User: The target is RNA 2',3'-cyclic phosphodiesterase from Alkalilimnicola ehrlichii. Where does this 63-residue minibinder sit on it?

Target: MVNGEYFMEEDKVEEKWRLFFALWPDERAQERAALEAQSVGGRRVQPQNLHVTLLFLGGVDAERVTEIEAQMAAVETDSFDICLSRREVTRRGIAWLAVREIPAPLRELYRQVVAGCEALGIELEQRPFRPHLTLARRARPHRPVMIEPIEWRVRRFSLVRSQSDPSGVQYHTLREWPLREAVGDSLAAVRS

Starting binder: MNLDEMTEAEYRAYVRQKYEEQKEAAGDGATSEDMEDYMEERFIGFANMDVFYEVLDELKAEQ

Predicted structure:
């Protein structure tokens, strides 16, 4: 029996996790966005899953998660208000809310998170930064429309693992990092 | 990797590559619908969405 050709390399199984960085809406913004999702029809994102993707990482070796988390400790950007003001639906039925004017701190946060991941050798797609919140798929088409703005104060960003099972996609926040607070902000309860 | 500067052939190959990587990473747990959702989130907002859907439809037909 030549199991002696065990090939140590073949005993190694790389586990990949689907990872992305996200901004989670506060409770009121989540409720408002869920109502927008209901208005467009289709297969709606569940309220607790509504988010703005900061950076998509894709499949990443699970063993690299610790170093990715450690790298994010260096991120230093101010808290900011985000404003979702325009609803769009693509021809294939993806509906989302767009950030029309990207706050400077949000661009800086994106830049710092990207730089951290690149320093670790993680391959990232280069593209225009177009933050948005996906509402639904298979929505009915419509022309872009301005909505009553949905706003919230972004006080943290999250690393999230996406897992699929027969019941659907599950999002698991692995770690969160606070952003800098304005002077005198007693709501530093960001760490709730 | 600048997706907007790829030739169409390069972009098609890239979309296919990322689909296969995701299929391997998801293992037996992902439905066809979940795979599409993941791919849409990854590529949404890039200029080549019509080409993206052509490749995705081809991949689905190969199942």
């Amino acid at each position: 029996m030549v199991n002696g050709e065990y090939f140590m390399e073949e005993d190694k199984v790389e586990e990949k996790w689907r990872l992305f960085f996200a901004l989670w809406p506060d409770e009121r913004a989540q409720e408002r966005a869920a109502l927008e999702a209901q208005s467009v029809g289709g297969r709606r994102v569940q309220p607790q899953n509504l988010h703005v993707t900061l950076l998509f990482l894709g499949g990443v070796d699970a063993e690299r998660v610790t170093e990715i988390e450690a790298q994010m400790a260096a991120v230093e950007t101010d808290s900011f208000d985000i404003c979702l003001s325009r609803r769009e639906v693509t021809r294939r039925g993806i509906a989302w809310l767009a950030v029309r004017e990207i706050p400077a701190p949000l661009r800086e946060l994106y830049r710092q998170v990207v730089a951290g991941c690149e320093a670790l050798g993680i391959e990232l797609e280069q593209r225009p930064f177009r933050p948005h919140l996906t509402l639904a798929r298979r929505a009915r088409p419509h022309r872009p429309v301005m909505i009553e703005p949905i706003e919230w104060r972004v006080r943290r960003f999250s690393l999230v693992r996406s897992q699929s099972d027969p019941s659907g996609v599950q999002y698991h926040t692995l770690r969160e990092w606070p952003l800098r607070e304005a002077v005198g902000d007693s709501l530093a309860a960001v760490r709730s | 990797m600048n997706l907007d500067e790829m030739t169409e052939a390069e972009y098609r190959a890239y979309v296919r590559q990322k689909y296969e990587e995701q299929k391997e990473a998801a293992g037996d747990g992902a439905t066809s619908e979940d795979m599409e959702d993941y791919m849409e989130e990854r590529f949404i907002g890039f200029a080549n969405m019509d080409v993206f859907y052509e490749v995705l439809d081809e991949l689905k037909a190969e199942q």

Advisor: It lies across strands and loops rich in arginine, including the target's R18, R43, R127 and R137, with hydrophobic surface at F56, I94 and W96 and an acidic residue at E125. The second of the binder's three helices makes much of the contact. All structures and outcomes discussed here are computed, and none is a laboratory measurement.

User: What happens with Y to H at binder position 14?

Advisor: Predicted affinity stays about level. From the first helix, histidine rests against the target's E125 and hydrogen bonds to it just as tyrosine does, which may explain the tie despite some shifts elsewhere. The working design, meaning the best so far, remains the starting sequence.

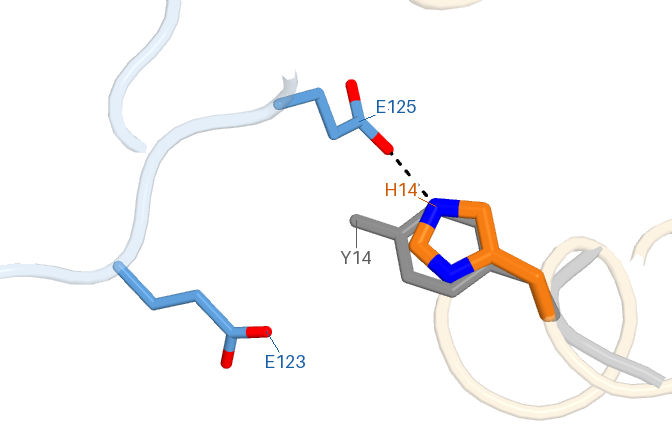
Y to H at position 14, with the old side chain in gray, the new one in orange, and target residues E123 and E125 in blue. In every panel, a dashed line is a polar contact in that particular model; the discussion ignores those that don't recur across predictions.

User: How about D to Y at position 34 together with E to W at position 40?

Advisor: Predicted affinity falls sharply. In the second helix, D34 forms a salt bridge with the target's R18 and a hydrogen bond with its S164, while E40 pairs with target R137 and leans on I94. Bulky, neutral rings plausibly suit these basic surroundings poorly. However, the candidate cannot be placed reliably on the target, so its contacts are unknown and neither mutation can be blamed alone. Both are dropped.

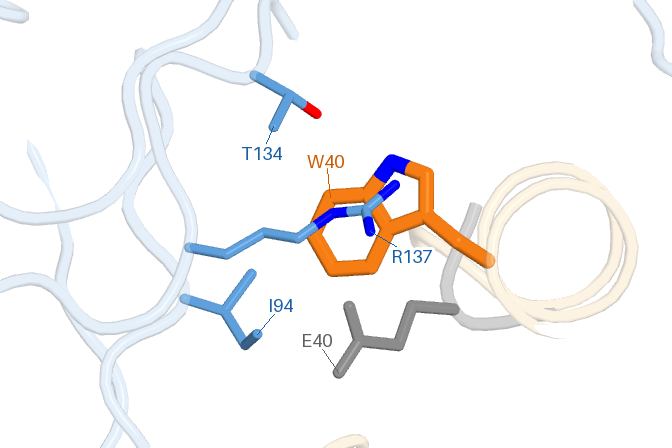
E to W at position 40, with target residues I94, T134 and R137.

User: And A to R at position 30?

Advisor: It is expected to make little difference. This loop position only grazes the target's S164 with either side chain, so the arginine appears to find no partner. A30 stays.

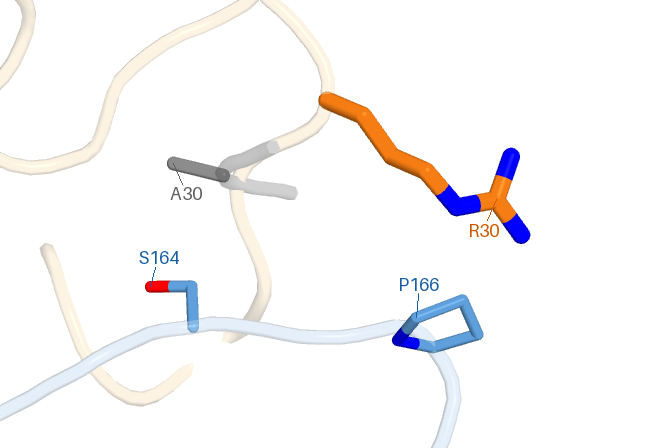
A to R at position 30, near target residues S164 and P166.

User: What does L to P at position 3 do?

Advisor: This mutation is expected to help, and it enters the working design. Both residues sit against the target's E125. Elsewhere, binder A25 gains contact with target R18, but binder D34 and D57 lose polar interactions, so the contacts offer no clear explanation. Proline restricts the backbone and might steady the binder's opening loop.

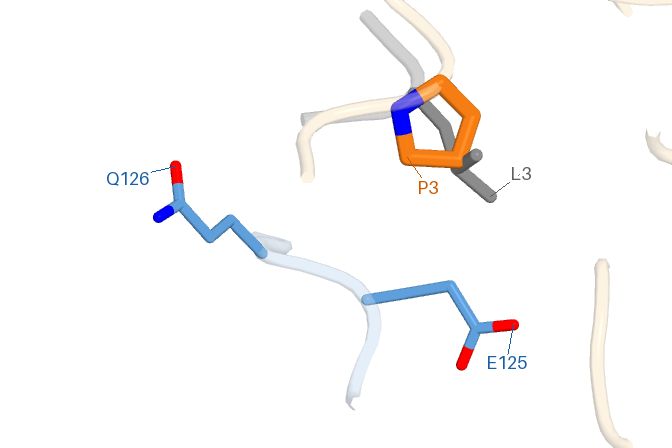
L to P at position 3, beside target residues E125 and Q126.

User: What about Q to S at position 22 with E to D at position 41?

Advisor: Predicted affinity rises, and both mutations are carried forward. In the first helix, Q22 lies against the target's R18, which serine scarcely reaches. In the second, D41 keeps the salt bridge to target R137 but gives up glutamate's contact with F56 and hydrogen bonds to H132 and T134. These losses do not account for a gain, and the effects of the two shorter side chains cannot be separated.

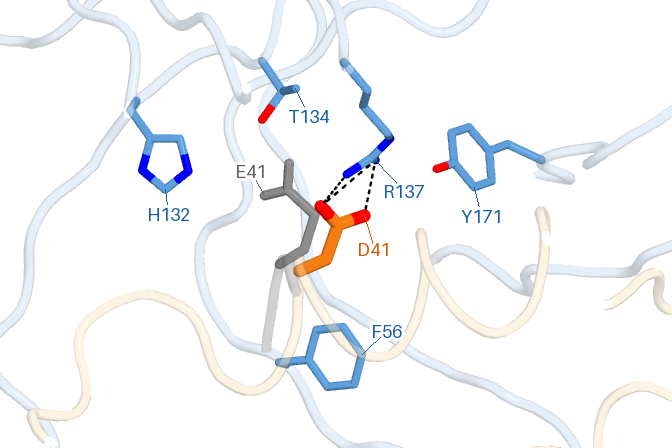
E to D at position 41, with target residues F56, H132, T134 and R137.

User: How does Y to D at position 53 fare?

Advisor: It is expected to hurt, so Y53 stays. This third-helix tyrosine rests on the target's R92. Aspartate still touches that arginine and adds a salt bridge, while binder R42 loses contact with target F56. An exposed charge pair, which competes with water, may be worth less here than an aromatic ring against arginine.

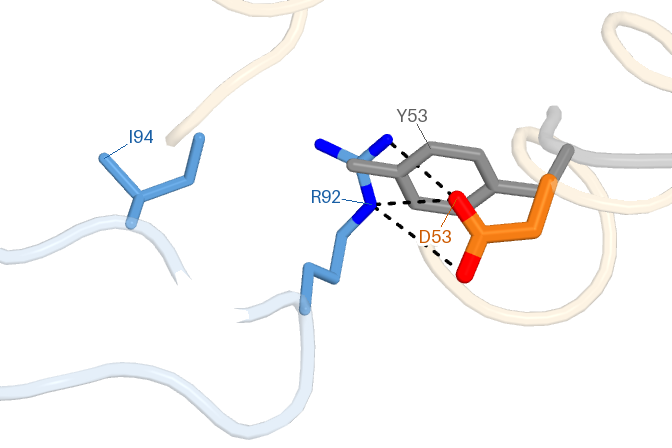
Y to D at position 53, beside target residues R92 and I94.

User: Suppose a candidate has D to T at position 34 and D to E at position 37?

Advisor: Predicted affinity falls a long way, and the pair is discarded. In the current working design, D34 has a salt bridge to target R18 and a hydrogen bond to S164, whereas threonine merely touches S164 and G168. Binder E37 keeps aspartate's bridge to target R43 but loses the one to R137. Weaker charge pairing along the second helix is a likely cause, though either mutation could be responsible.

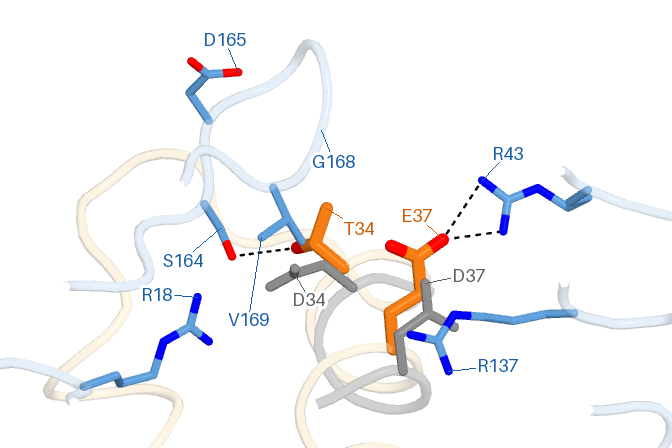
D to T at position 34 and D to E at position 37, among target residues R18, R43, R137, S164 and G168.

User: What comes of I to V at position 44?

Advisor: No real change in affinity is predicted. At the end of the second helix, I44 nestles against the target's I94 and W96. The smaller valine keeps W96, loses I94 and gains a backbone hydrogen bond to target R127, perhaps an even trade. The working design retains isoleucine.

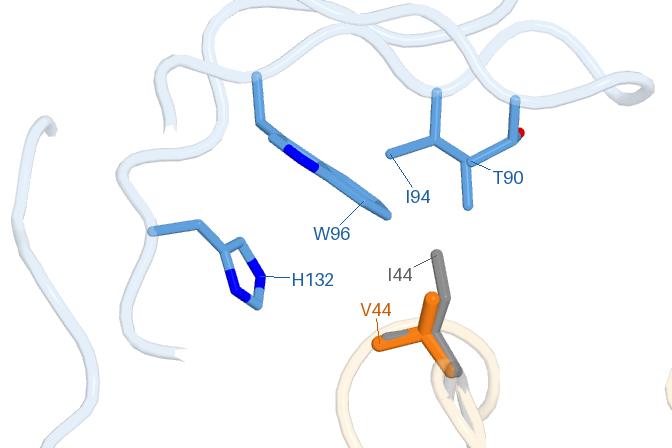
I to V at position 44, with target residues T90, I94, W96 and H132.

User: And I to L at position 44?

Advisor: Predicted affinity again holds steady, and I44 stays. Leucine reaches the target's I94 and W96 as isoleucine does. Taken with valine, this suggests that the patch accepts branched hydrophobic side chains of somewhat different shapes.

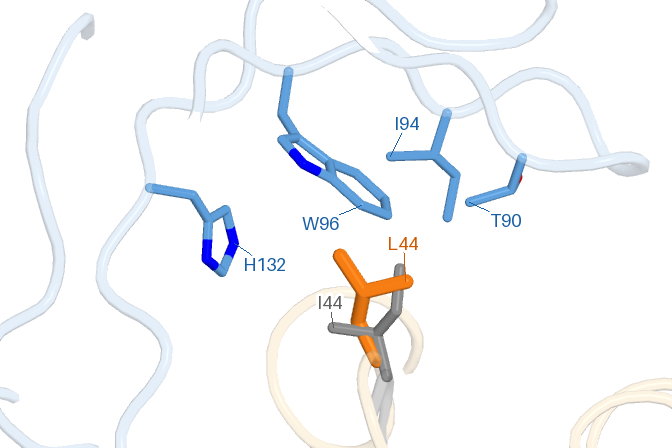
I to L at position 44, facing target residues T90, I94, W96 and H132.

User: What is the effect of R to A at position 42?

Advisor: The mutation is expected to hurt and is not kept. Alanine preserves this second-helix position's contact with target F56 and its backbone hydrogen bond to R127, but it cannot form arginine's salt bridge with target E125. That missing charge pair is the likeliest reason.

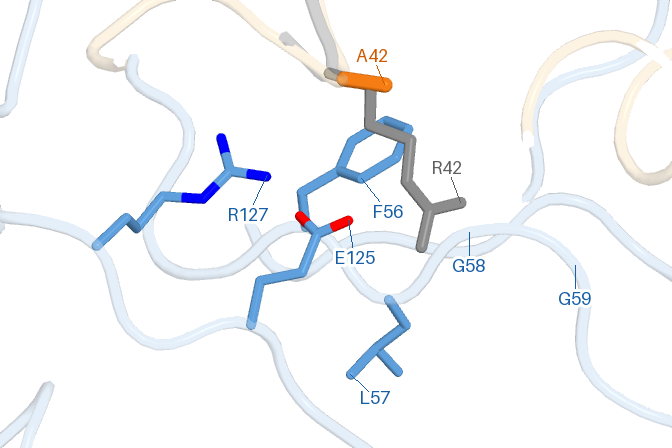
R to A at position 42, with target residues F56, E125 and R127.

User: How about G to F at position 45?

Advisor: Predicted affinity rises, and F45 joins the working design. Glycine, in the loop after the second helix, only brushes the target's R130. Phenylalanine settles against target W96, R127, P128, R130 and H132, apparently filling unused space where aromatic rings, proline and the long arms of arginine can meet its flat face. Binder A25 also gains a backbone hydrogen bond with target R18, and binder D41 reaches target F56 and R127, although binder I44 slips off target I94.

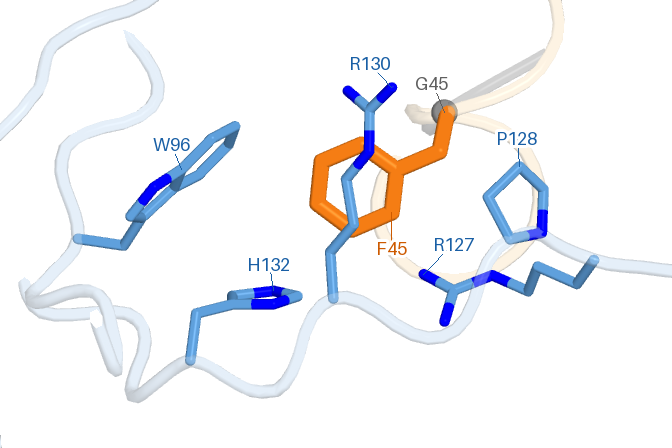
G to F at position 45, among target residues W96, R127, P128, R130 and H132.

User: What happens with R to Y at position 42?

Advisor: Predicted affinity falls, so R42 remains. Tyrosine keeps the contacts with target F56 and R127, but replaces the salt bridge to E125 with a hydrogen bond and close contact. Binder K18 switches from target E123 to E125, and binder M1 and A25 lose backbone hydrogen bonds to target L124 and R18, respectively. Since alanine also fares worse, the positive charge at position 42 probably matters.

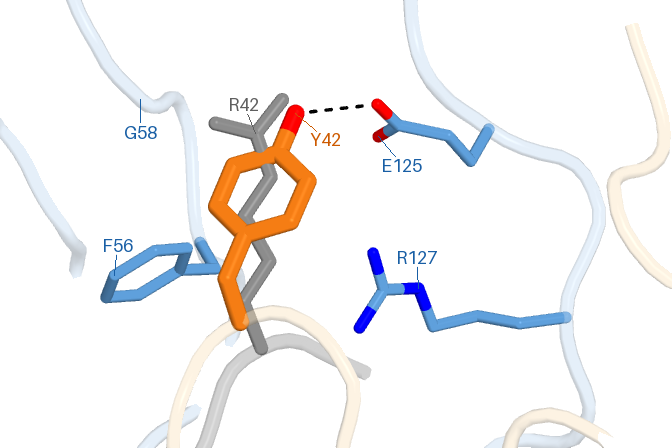
R to Y at position 42, beside target residues F56, G58, E125 and R127.

User: And F to V at position 46?

Advisor: That is expected to hurt, and the candidate is set aside. The loop residue F46 spreads across the target's E125, Q126, R127 and P128, whereas valine reaches only R127. The neighboring binder F45 also loses its contact with that arginine. Valine seems too small to cover this stretch of target loop.

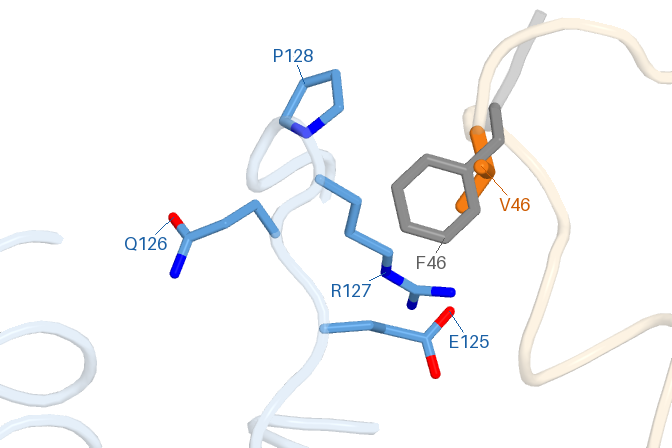
F to V at position 46, with target residues E125, Q126, R127 and P128.

User: What does M to E at position 1 do?

Advisor: It leaves predicted affinity essentially unchanged. The binder's first residue hydrogen bonds to target L124 and Q126, backbone to backbone, and glutamate preserves that arrangement. Its negative charge comes close to the target's E123 with no evident penalty. M1 is retained.

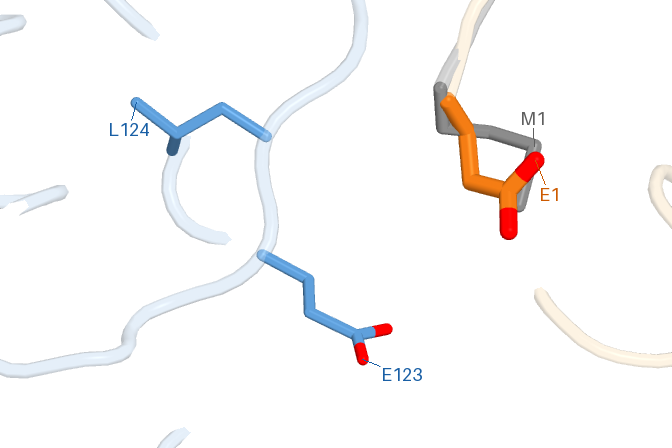
M to E at position 1, near target residues E123 and L124.

User: How does F to Y at position 46 fare?

Advisor: Predicted affinity falls, and F46 stays. Although tyrosine adds just a hydroxyl, it keeps only target R127 among phenylalanine's partners. Binder I44 regains target I94, but binder K18 loses its salt bridge to target E123, and backbone hydrogen bonds to target L124 and R18 disappear. With both a smaller and a larger replacement doing worse, this position appears to depend on phenylalanine's particular fit.

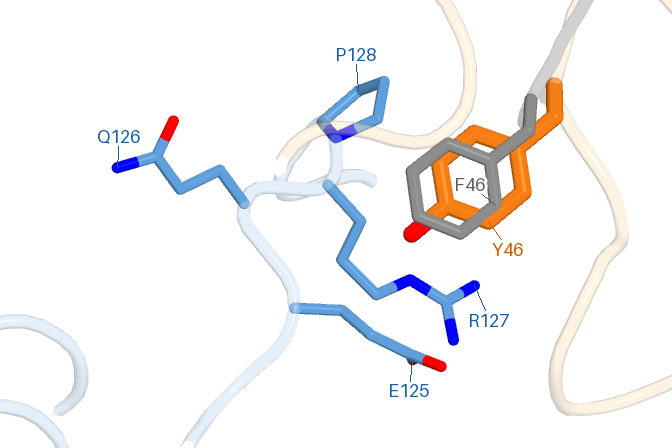
F to Y at position 46, alongside target residues E125, Q126, R127 and P128.

User: What about M to V at position 1?

Advisor: It is expected to be neutral, so the working design keeps methionine. Valine adds contact with the target's E123 and maintains the backbone hydrogen bonds to L124 and Q126. As with glutamate, the main chain seems to matter more than the side chain.

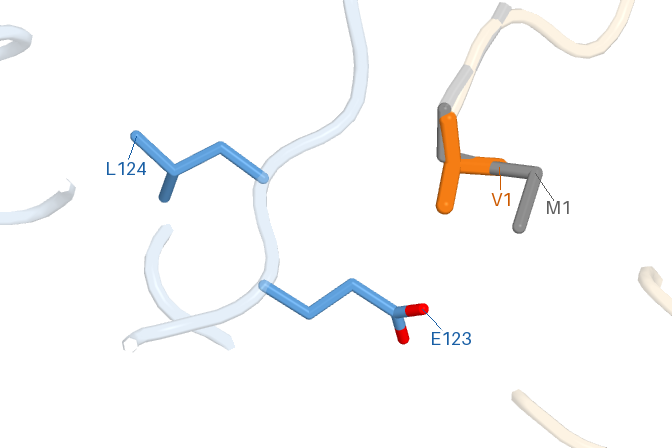
M to V at position 1, with target residues E123 and L124.

User: Which design comes out best overall?

Advisor: It combines L to P at position 3, Q to S at position 22, E to D at position 41 and G to F at position 45. Its predicted affinity is far above that of the start, and its interface is modelled with confidence.

Final binder: MNPDEMTEAEYRAYVRQKYEESKEAAGDGATSEDMEDYMEDRFIFFANMDVFYEVLDELKAEQ

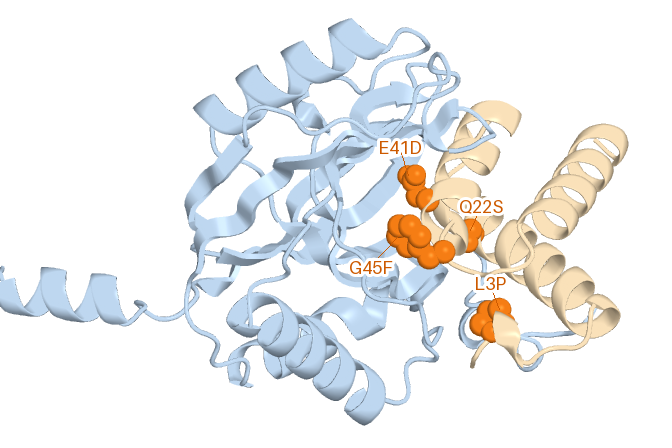
The whole final complex, with the target in pale blue, the binder in pale orange, and side chains that differ from the start as orange spheres.

User: So what does this target want from a binder?

Advisor: The predictions favor an acidic second helix facing the target's arginines. Binder E33, E36, D37, E40 and D41 pair with the cluster of target R43, R137 and R138, while binder D34 sits by target S164. Position 42 calls for the opposite charge, with arginine meeting target E125.

They also favor broad hydrophobic and aromatic contact: a branched side chain at position 44 against target W96, phenylalanine at 45 between that tryptophan and the nearby target loop, phenylalanine at 46 along target E125 to P128, and tyrosine at 53 on target R92. Proline at binder position 3 is preferred, as are S22 and D41 taken together, for less obvious reasons. Positions 1, 14 and 30 tolerate the replacements tried.

The predictions argue against removing the charge of binder R42, replacing F46 even with tyrosine, or trading the ring of Y53 for a salt bridge. Above all, they discourage disturbing the acidic helix through the paired mutations at 34 and 37 or at 34 and 40, which bring the largest falls in predicted affinity.